Target, a class I adenylate-forming enzyme family protein from Actinomycetes (the sequence may be one domain of it): MAVVRVYEDGRRAAPDHLAAKDGTEIGEVIVRSPKSAYGYIGRPDEEAANYRDGWLYIGDLATWDEQEYVTLVGRRDDMILSGGENVHPVQVEDVLTEHPGIADAVVVGAQDPEWGQLVTAYVIRKDAELTVADCERHCRSHPMLAAYKRPRAYRFVDSFPVTATGKKIHYLLREQAGHDLAEGLLERVR
Starting design, a minibinder of 63 residues: MSELERAVREQVEKYSRFADVSPVPSGSSEDEAVLKLKPRDPSELGGPEIYLRIRNPRARRRR

The starting design was modelled against a patch that mixed greasy and charged residues. The target's Met1, Val31, Leu56 and Ile58 made a hydrophobic area beside Asp60, and the binder's first helix lay over it. There Tyr15 rested against Met1 and Ile58 and hydrogen-bonded to Asp60, Phe18 sat against Val31, Leu56 and Ile58, and Lys14 formed a salt bridge with Asp60. Further up the same helix, Glu10 paired with the target's Lys167.

The binder's third strand, residues 50 to 55, ran beside the target strand from Glu68 to Leu72, joined to it by backbone hydrogen bonds. Its Leu52 lay against Val70 and Leu72. In the C-terminal tail, Arg60 formed a salt bridge with Asp94 on a target helix. The outcomes below, like the structures, were computed; nobody measured binding. Each step was compared with the reference, meaning the best design up to that point.

The first step was Leu52Gln, in the third strand. Predicted binding was far weaker, and the reference stayed the starting design. Leu52 had lain against the target's Val70 and Leu72; Gln52 kept only Leu72. Nearby, the binder's Ile50 also came away from Val70, and Arg53 lost a hydrogen bond to Thr71. A likely reason is that a polar side chain suited this greasy spot poorly.

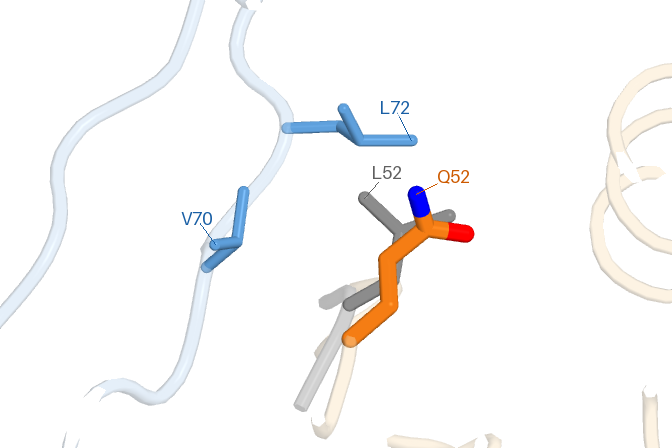
Leu52Gln beside the target's Val70 and Leu72, with the old side chain in gray, the new one in orange and the target's residues in blue. Here and below, any dashes link polar atoms that lie close in one sampled model; the description keeps to bonds found in a majority of the models.

The next step paired Glu3Lys, on the first helix, with Ser43Pro, in a loop. Computed binding stayed about level, so the starting design remained the reference. Neither the old nor the new residue 3 had a steady target contact. Ser43 had only grazed the target's Arg32, and Pro43 touched nothing steadily. The modelled pose moved: Leu45 gave up its backbone hydrogen bonds to Met1 and Arg32, while Leu37 gained contact with Met1. The contacts don't show how these changes balanced.

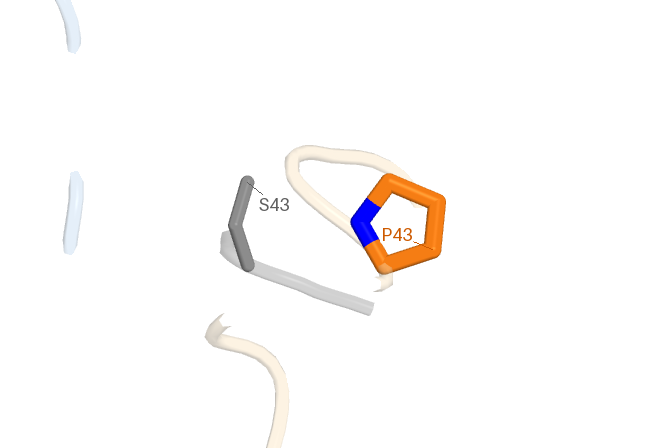
Ser43Pro, with the old binder laid onto the new pose; no target residue was close enough to be drawn.

Then came Tyr15Asn, in the middle of the first helix. The variant was expected to be a much weaker binder, and the reference did not change. Tyr15 had combined contact with the target's Met1 and Ile58 and a hydrogen bond to Asp60. The model could not place the variant reliably, so its new contacts can't be read. Asn is smaller and has no aromatic ring, which probably left the greasy part of this site poorly filled.

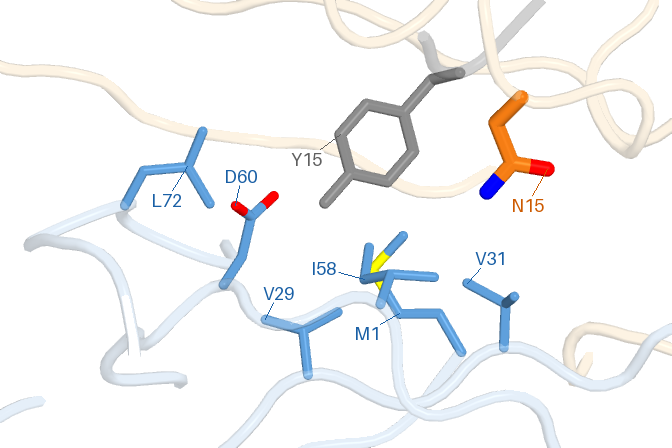
Tyr15Asn, with the variant laid onto the earlier design's pose, near the target's Met1, Val29, Val31, Ile58, Asp60 and Leu72.

Ser43Tyr returned to the loop, this time alone. The predicted effect was close to neutral, and the starting design was kept as the reference. Ser43 had brushed the target's Arg32, whereas Tyr43 brushed Pro34 instead. One marginal contact had replaced another, so the larger aromatic side chain seems to have found little surface to cover.

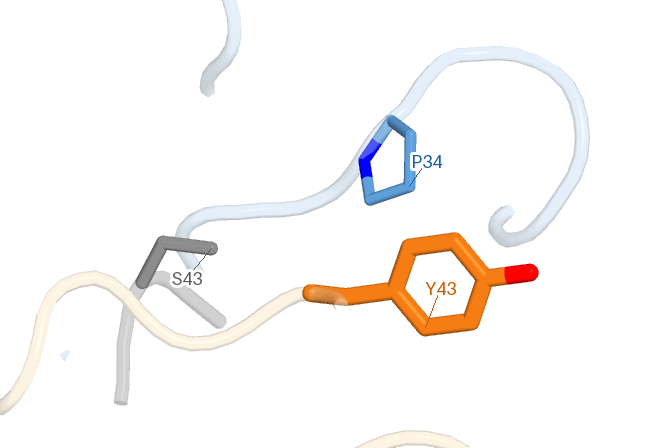
Ser43Tyr, with the old binder laid onto the new pose, near the target's Pro34.

Leu52Ile put a different hydrophobic residue in the third strand. Predicted affinity decreased, and the substitution was not carried forward. Ile52 still lay against the target's Leu72 and reached Met1, but it no longer met Val70, and neither did the neighboring Ile50. Since Leu and Ile are similarly greasy, the difference in side-chain shape is the likelier cause.

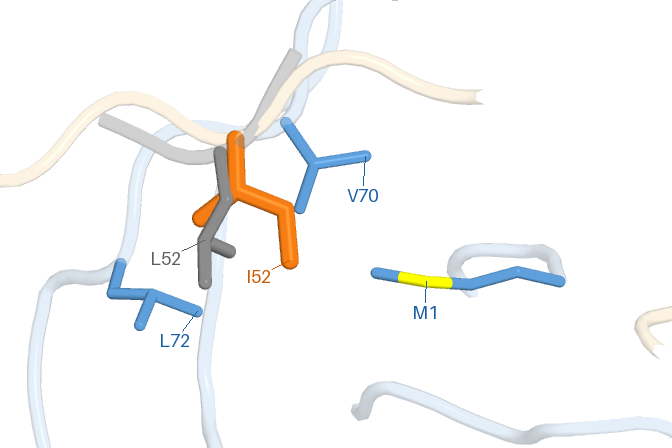
Leu52Ile beside the target's Met1, Val70 and Leu72.

Tyr51Arg changed the residue next door. Computed binding went up, and this design became the reference. Tyr51 had rested against the target's Tyr69, with backbone hydrogen bonds to Glu68 and Val70. Arg51 kept all of that, and its side chain added a hydrogen bond to the backbone of Gln67. Arg is long and polar enough to do both jobs, which may explain the gain. Phe18 also picked up contact with the target's Ala37.

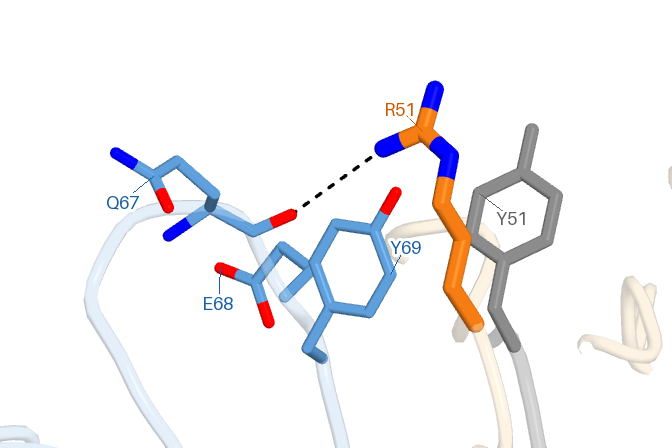
Tyr51Arg beside the target's Gln67, Glu68 and Tyr69.

The following step joined Ala19Phe, at the start of the first strand, to Arg63Trp, at the C-terminus. The pair was expected to be a stronger binder and became the new reference. Neither old side chain had held a steady target contact. Phe19 now lay against the target's Met1 and Val31, while Trp63 covered Ile26, Val73, Val90 and Gln91 and hydrogen-bonded to Asp94. Both large aromatic residues probably buried greasy surface, but this step could not divide the credit between them.

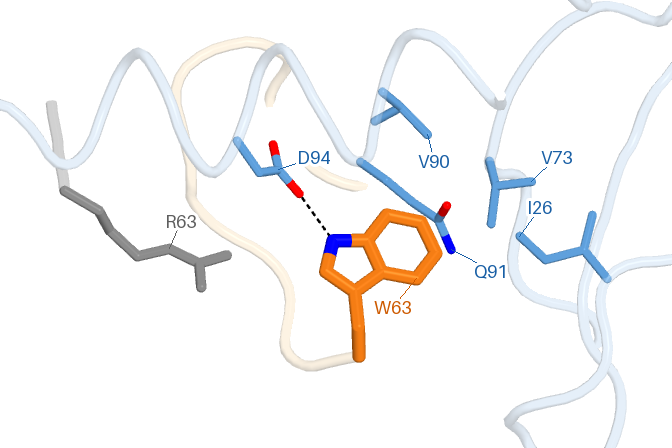
Arg63Trp, with the old binder laid onto the new pose, near the target's Ile26, Val73, Val90, Gln91 and Asp94.

Gly27Glu, in a loop, was then combined with Arg55Pro, at the end of the third strand. Predicted binding was stronger, and both substitutions were carried forward in a new reference. Gly27 had made no steady contact; Glu27 touched the target's Tyr69 and hydrogen-bonded to it. Arg55 had only skimmed Thr71, whereas Pro55 sat against Thr71 and Leu72. These gains came despite the loss of Val34's contact with Tyr69 and Arg53's hydrogen bond to Thr71. Each new residue plausibly helped, but their shares are unknown.

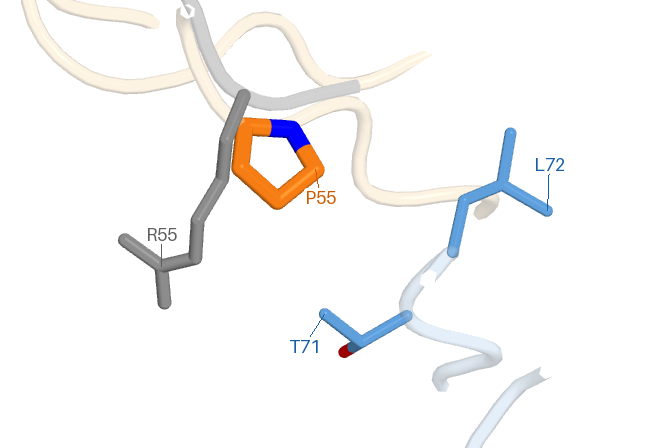
Arg55Pro beside the target's Thr71 and Leu72.

Gln11Met and Arg17Trp both altered the first helix. Predicted affinity hardly moved, so the reference stood. Met11 kept the contact that Gln11 had made with the target's Leu72. Arg17 had rested on Tyr40; Trp17 did the same and added Gly39. Lys14 also gained contact with Ile58 and a hydrogen bond to its backbone. The contacts don't explain why these additions brought no predicted benefit.

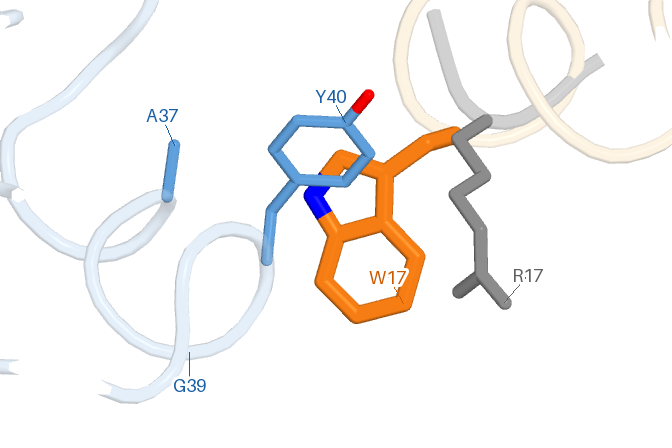
Arg17Trp beside the target's Ala37, Gly39 and Tyr40.

Phe19Tyr was tried together with Glu49Asp, a loop substitution. Computed binding was essentially unchanged, and the reference was retained. Tyr19 still lay against the target's Met1 and Val31, and its side chain gained a hydrogen bond to Met1's backbone. Asp49 grazed Glu68 just as Glu49 had. Elsewhere, Glu10 lost its packing against Lys167 and Leu37 moved off Met1, which may have offset the new hydrogen bond.

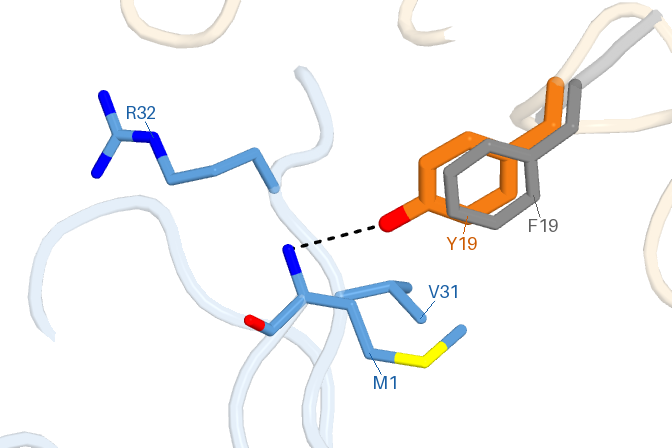
Phe19Tyr beside the target's Met1, Val31 and Arg32.

Trp63Gln tested the C-terminal residue alone. The predicted effect was negative, and the reference kept its Trp. That Trp63 had lain against the target's Val73, Val90 and Gln91, with a hydrogen bond to Asp94. Gln63 merely skimmed Glu98. Arg61 also lost its hydrogen bond to the backbone of Leu72, and Phe18 its contact with Tyr40. Gln lacks the broad aromatic surface of Trp, the probable reason for the drop.

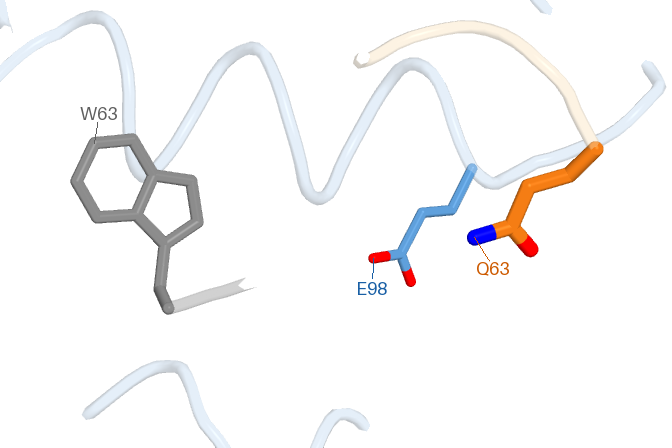
Trp63Gln, with the old binder laid onto the new pose, near the target's Glu98.

Phe19Tyr appeared again, now with Arg53Lys in the third strand. The result was predicted to be about as good as the reference, which was not replaced. Tyr19 made the same contacts as before, including the hydrogen bond to Met1's backbone. Lys53 preserved Arg53's contacts with the target's Tyr69 and Thr71 and its backbone hydrogen bonds to Val70 and Leu72. Both are long, positively charged residues, which fits the small effect.

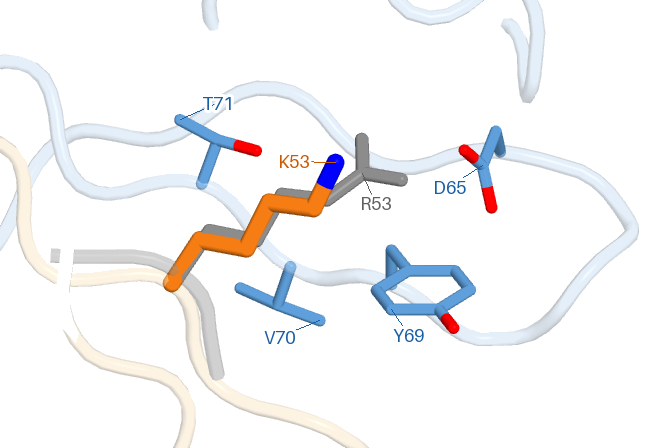
Arg53Lys beside the target's Asp65, Tyr69, Val70 and Thr71.

Leu52Gln also came back, joined by Arg61Glu in the tail. The pair was expected to be a weaker binder, and the reference held. Leu52 had covered the target's Val70 and Leu72, but Gln52 only grazed Val70. Arg61 had hydrogen-bonded to Leu72's backbone, and Glu61 found no steady partner. A new salt bridge between the binder's Glu44 and Arg32 did not make up the difference. Loss of greasy contact at 52 probably contributed, though the share due to Glu61 is unclear.

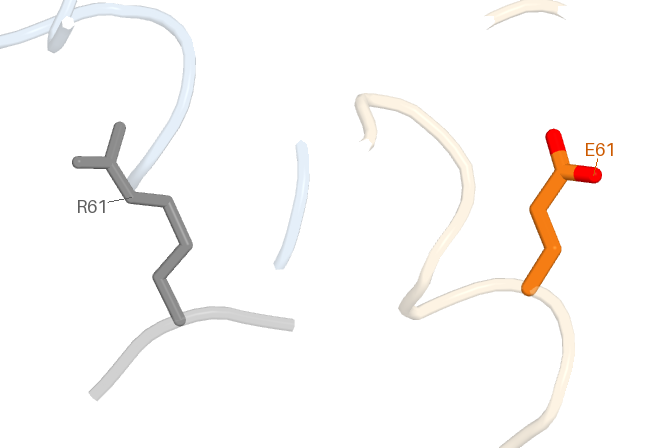
Arg61Glu, with the old binder laid onto the new pose; no target residue was close enough to be drawn.

Ile50Val trimmed a residue at the start of the third strand. Predicted binding was much the same, and Ile50 stayed in the reference. Val50 still lay against the target's Met1 and Val70, as Ile50 had. Arg17 and Phe18 both came away from Tyr40, with little apparent cost. Val is slightly smaller but just as hydrophobic in character, which probably explains the tolerance.

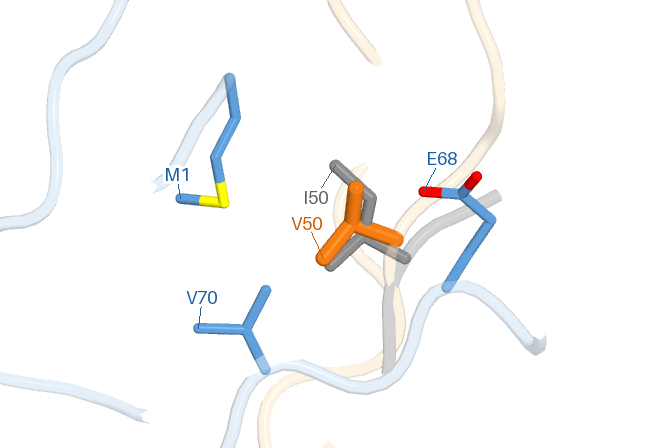
Ile50Val beside the target's Met1, Glu68 and Val70.

Ala59Ile and Arg60Tyr changed two neighbors in the tail. Computed binding went down, so neither was kept. Ala59 had only brushed the target's Asp94, while Arg60 had rested against Glu98; neither replacement held a steady contact. Contacts from Glu10 to Lys167, Phe18 to Tyr40 and Ile50 to Val70 also disappeared. Losing Arg60's positive charge near Glu98 may have hurt, but the two substitutions can't be separated.

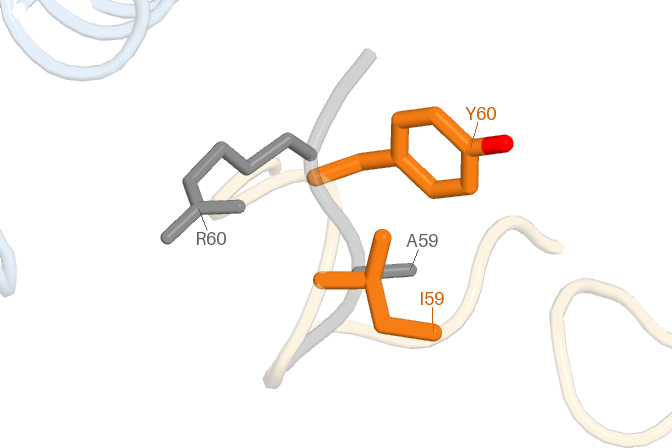
Arg60Tyr and Ala59Ile, with the old binder laid onto the new pose; no target residue was close enough to be drawn.

Arg17Leu revisited the first helix. Predicted affinity was nearly the same, and the reference remained in place. Arg17 had rested on the target's Tyr40, whereas Leu17 lay against Ile41. Phe18 made the same switch from Tyr40 to Ile41. One modest contact seems to have been exchanged for another.

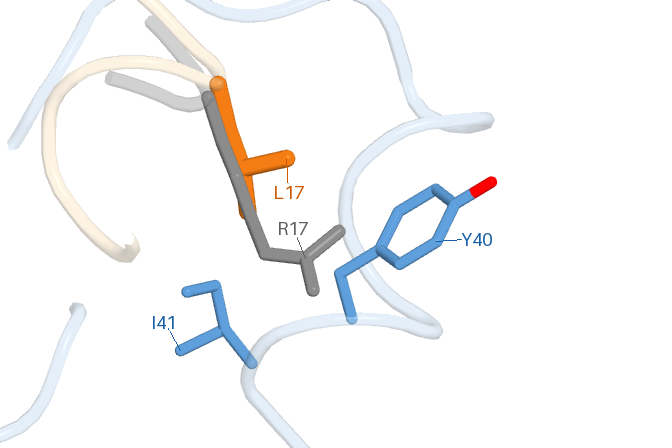
Arg17Leu beside the target's Tyr40 and Ile41.

Phe19Val and Arg51Glu were introduced together. The design was expected to bind far more weakly, and the reference was unchanged. Val19 lost Phe19's contact with the target's Met1 and Val31. Glu51 still touched Tyr69 and hydrogen-bonded to it, but the backbone hydrogen bond to Glu68 was gone. Glu27 also left Tyr69. A negative charge near the target's Glu68 was probably unfavorable, and the smaller residue at 19 may have added to the harm; the step doesn't show how much each mattered.

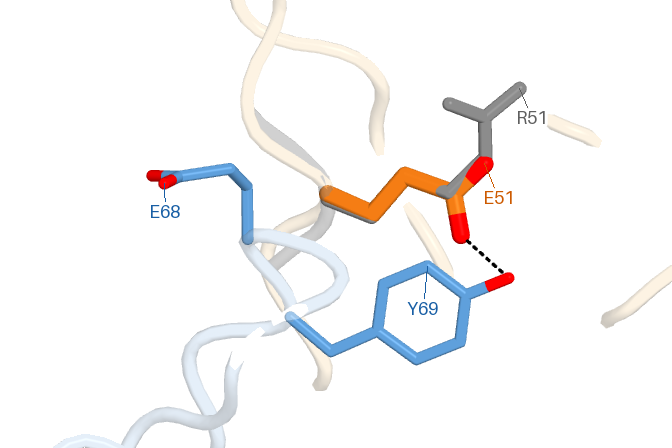
Arg51Glu beside the target's Glu68 and Tyr69.

Glu13Leu replaced a charged residue on the first helix with a greasy one. The predicted effect was negligible, and the substitution was not adopted. Neither Glu13 nor Leu13 had a steady target contact, which fits the flat result. Pro55 lost its contact with the target's Thr71, but that made little apparent difference.

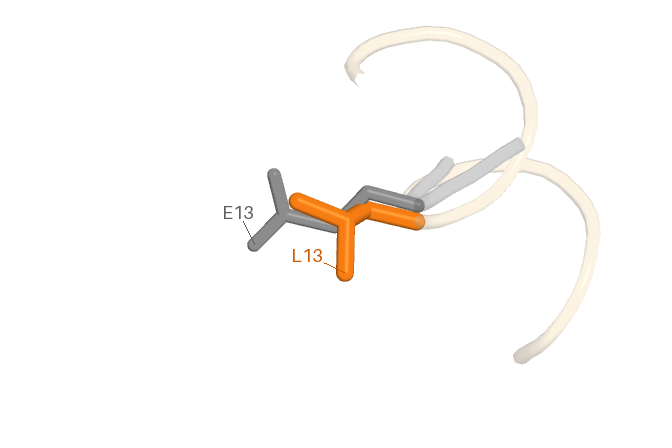
Glu13Leu on the binder's first helix; no target residue was close enough to be drawn.

The best design overall was the reference set by the step that added Glu27 and Pro55. It also carried Arg51, Phe19 and Trp63, and its predicted binding was far stronger than that of the starting design.

Final design: MSELERAVREQVEKYSRFFDVSPVPSESSEDEAVLKLKPRDPSELGGPEIRLRIPNPRARRRW

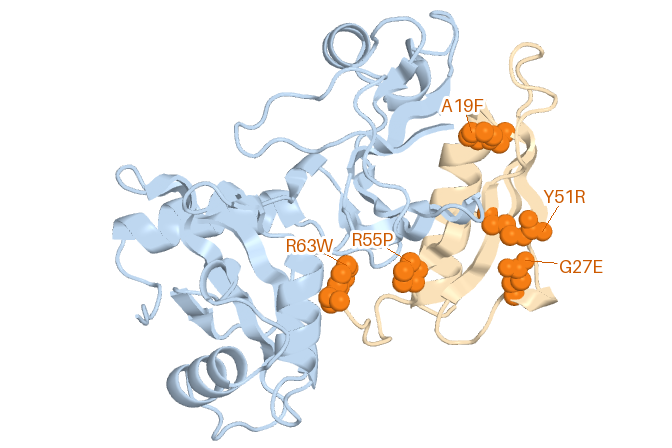
The whole final complex, with the target in pale blue, the binder in pale orange and the side chains that differ from the start as orange spheres.

The predictions favor a binder that covers this target's greasy patches and places charge with care. Position 15 carried much of the interface: Tyr met Met1, Ile58 and Asp60, and Asn was a poor substitute. Position 52 favored Leu against Val70 and Leu72; Ile was predicted to be worse, and Gln did badly alone and was part of a weaker pair. At 63, a broad aromatic residue suited Val73, Val90 and Gln91, and Trp was clearly preferred to Gln.

At 51, Arg improved on Tyr by keeping Tyr69 and reaching Gln67's backbone. Glu there is best avoided near Glu68, although it was tested only alongside Phe19Val. Position 19 accepted Phe or Tyr against Met1 and Val31; Val looked risky, with the same doubt. Glu27 and Pro55 are worth keeping as a pair, since their separate effects are unknown. In the tail, keeping Arg at 60 and 61 is the cautious choice near Asp94 and Glu98, but neither was tested alone.

Other positions were more forgiving. Ile or Val served at 50, and Arg, Leu or Trp at 17, with Trp tried only in a pair. Arg and Lys looked interchangeable at 53, also within a pair. Changes at 13 and 43 did little, so the predictions give no reason to expect much from either place.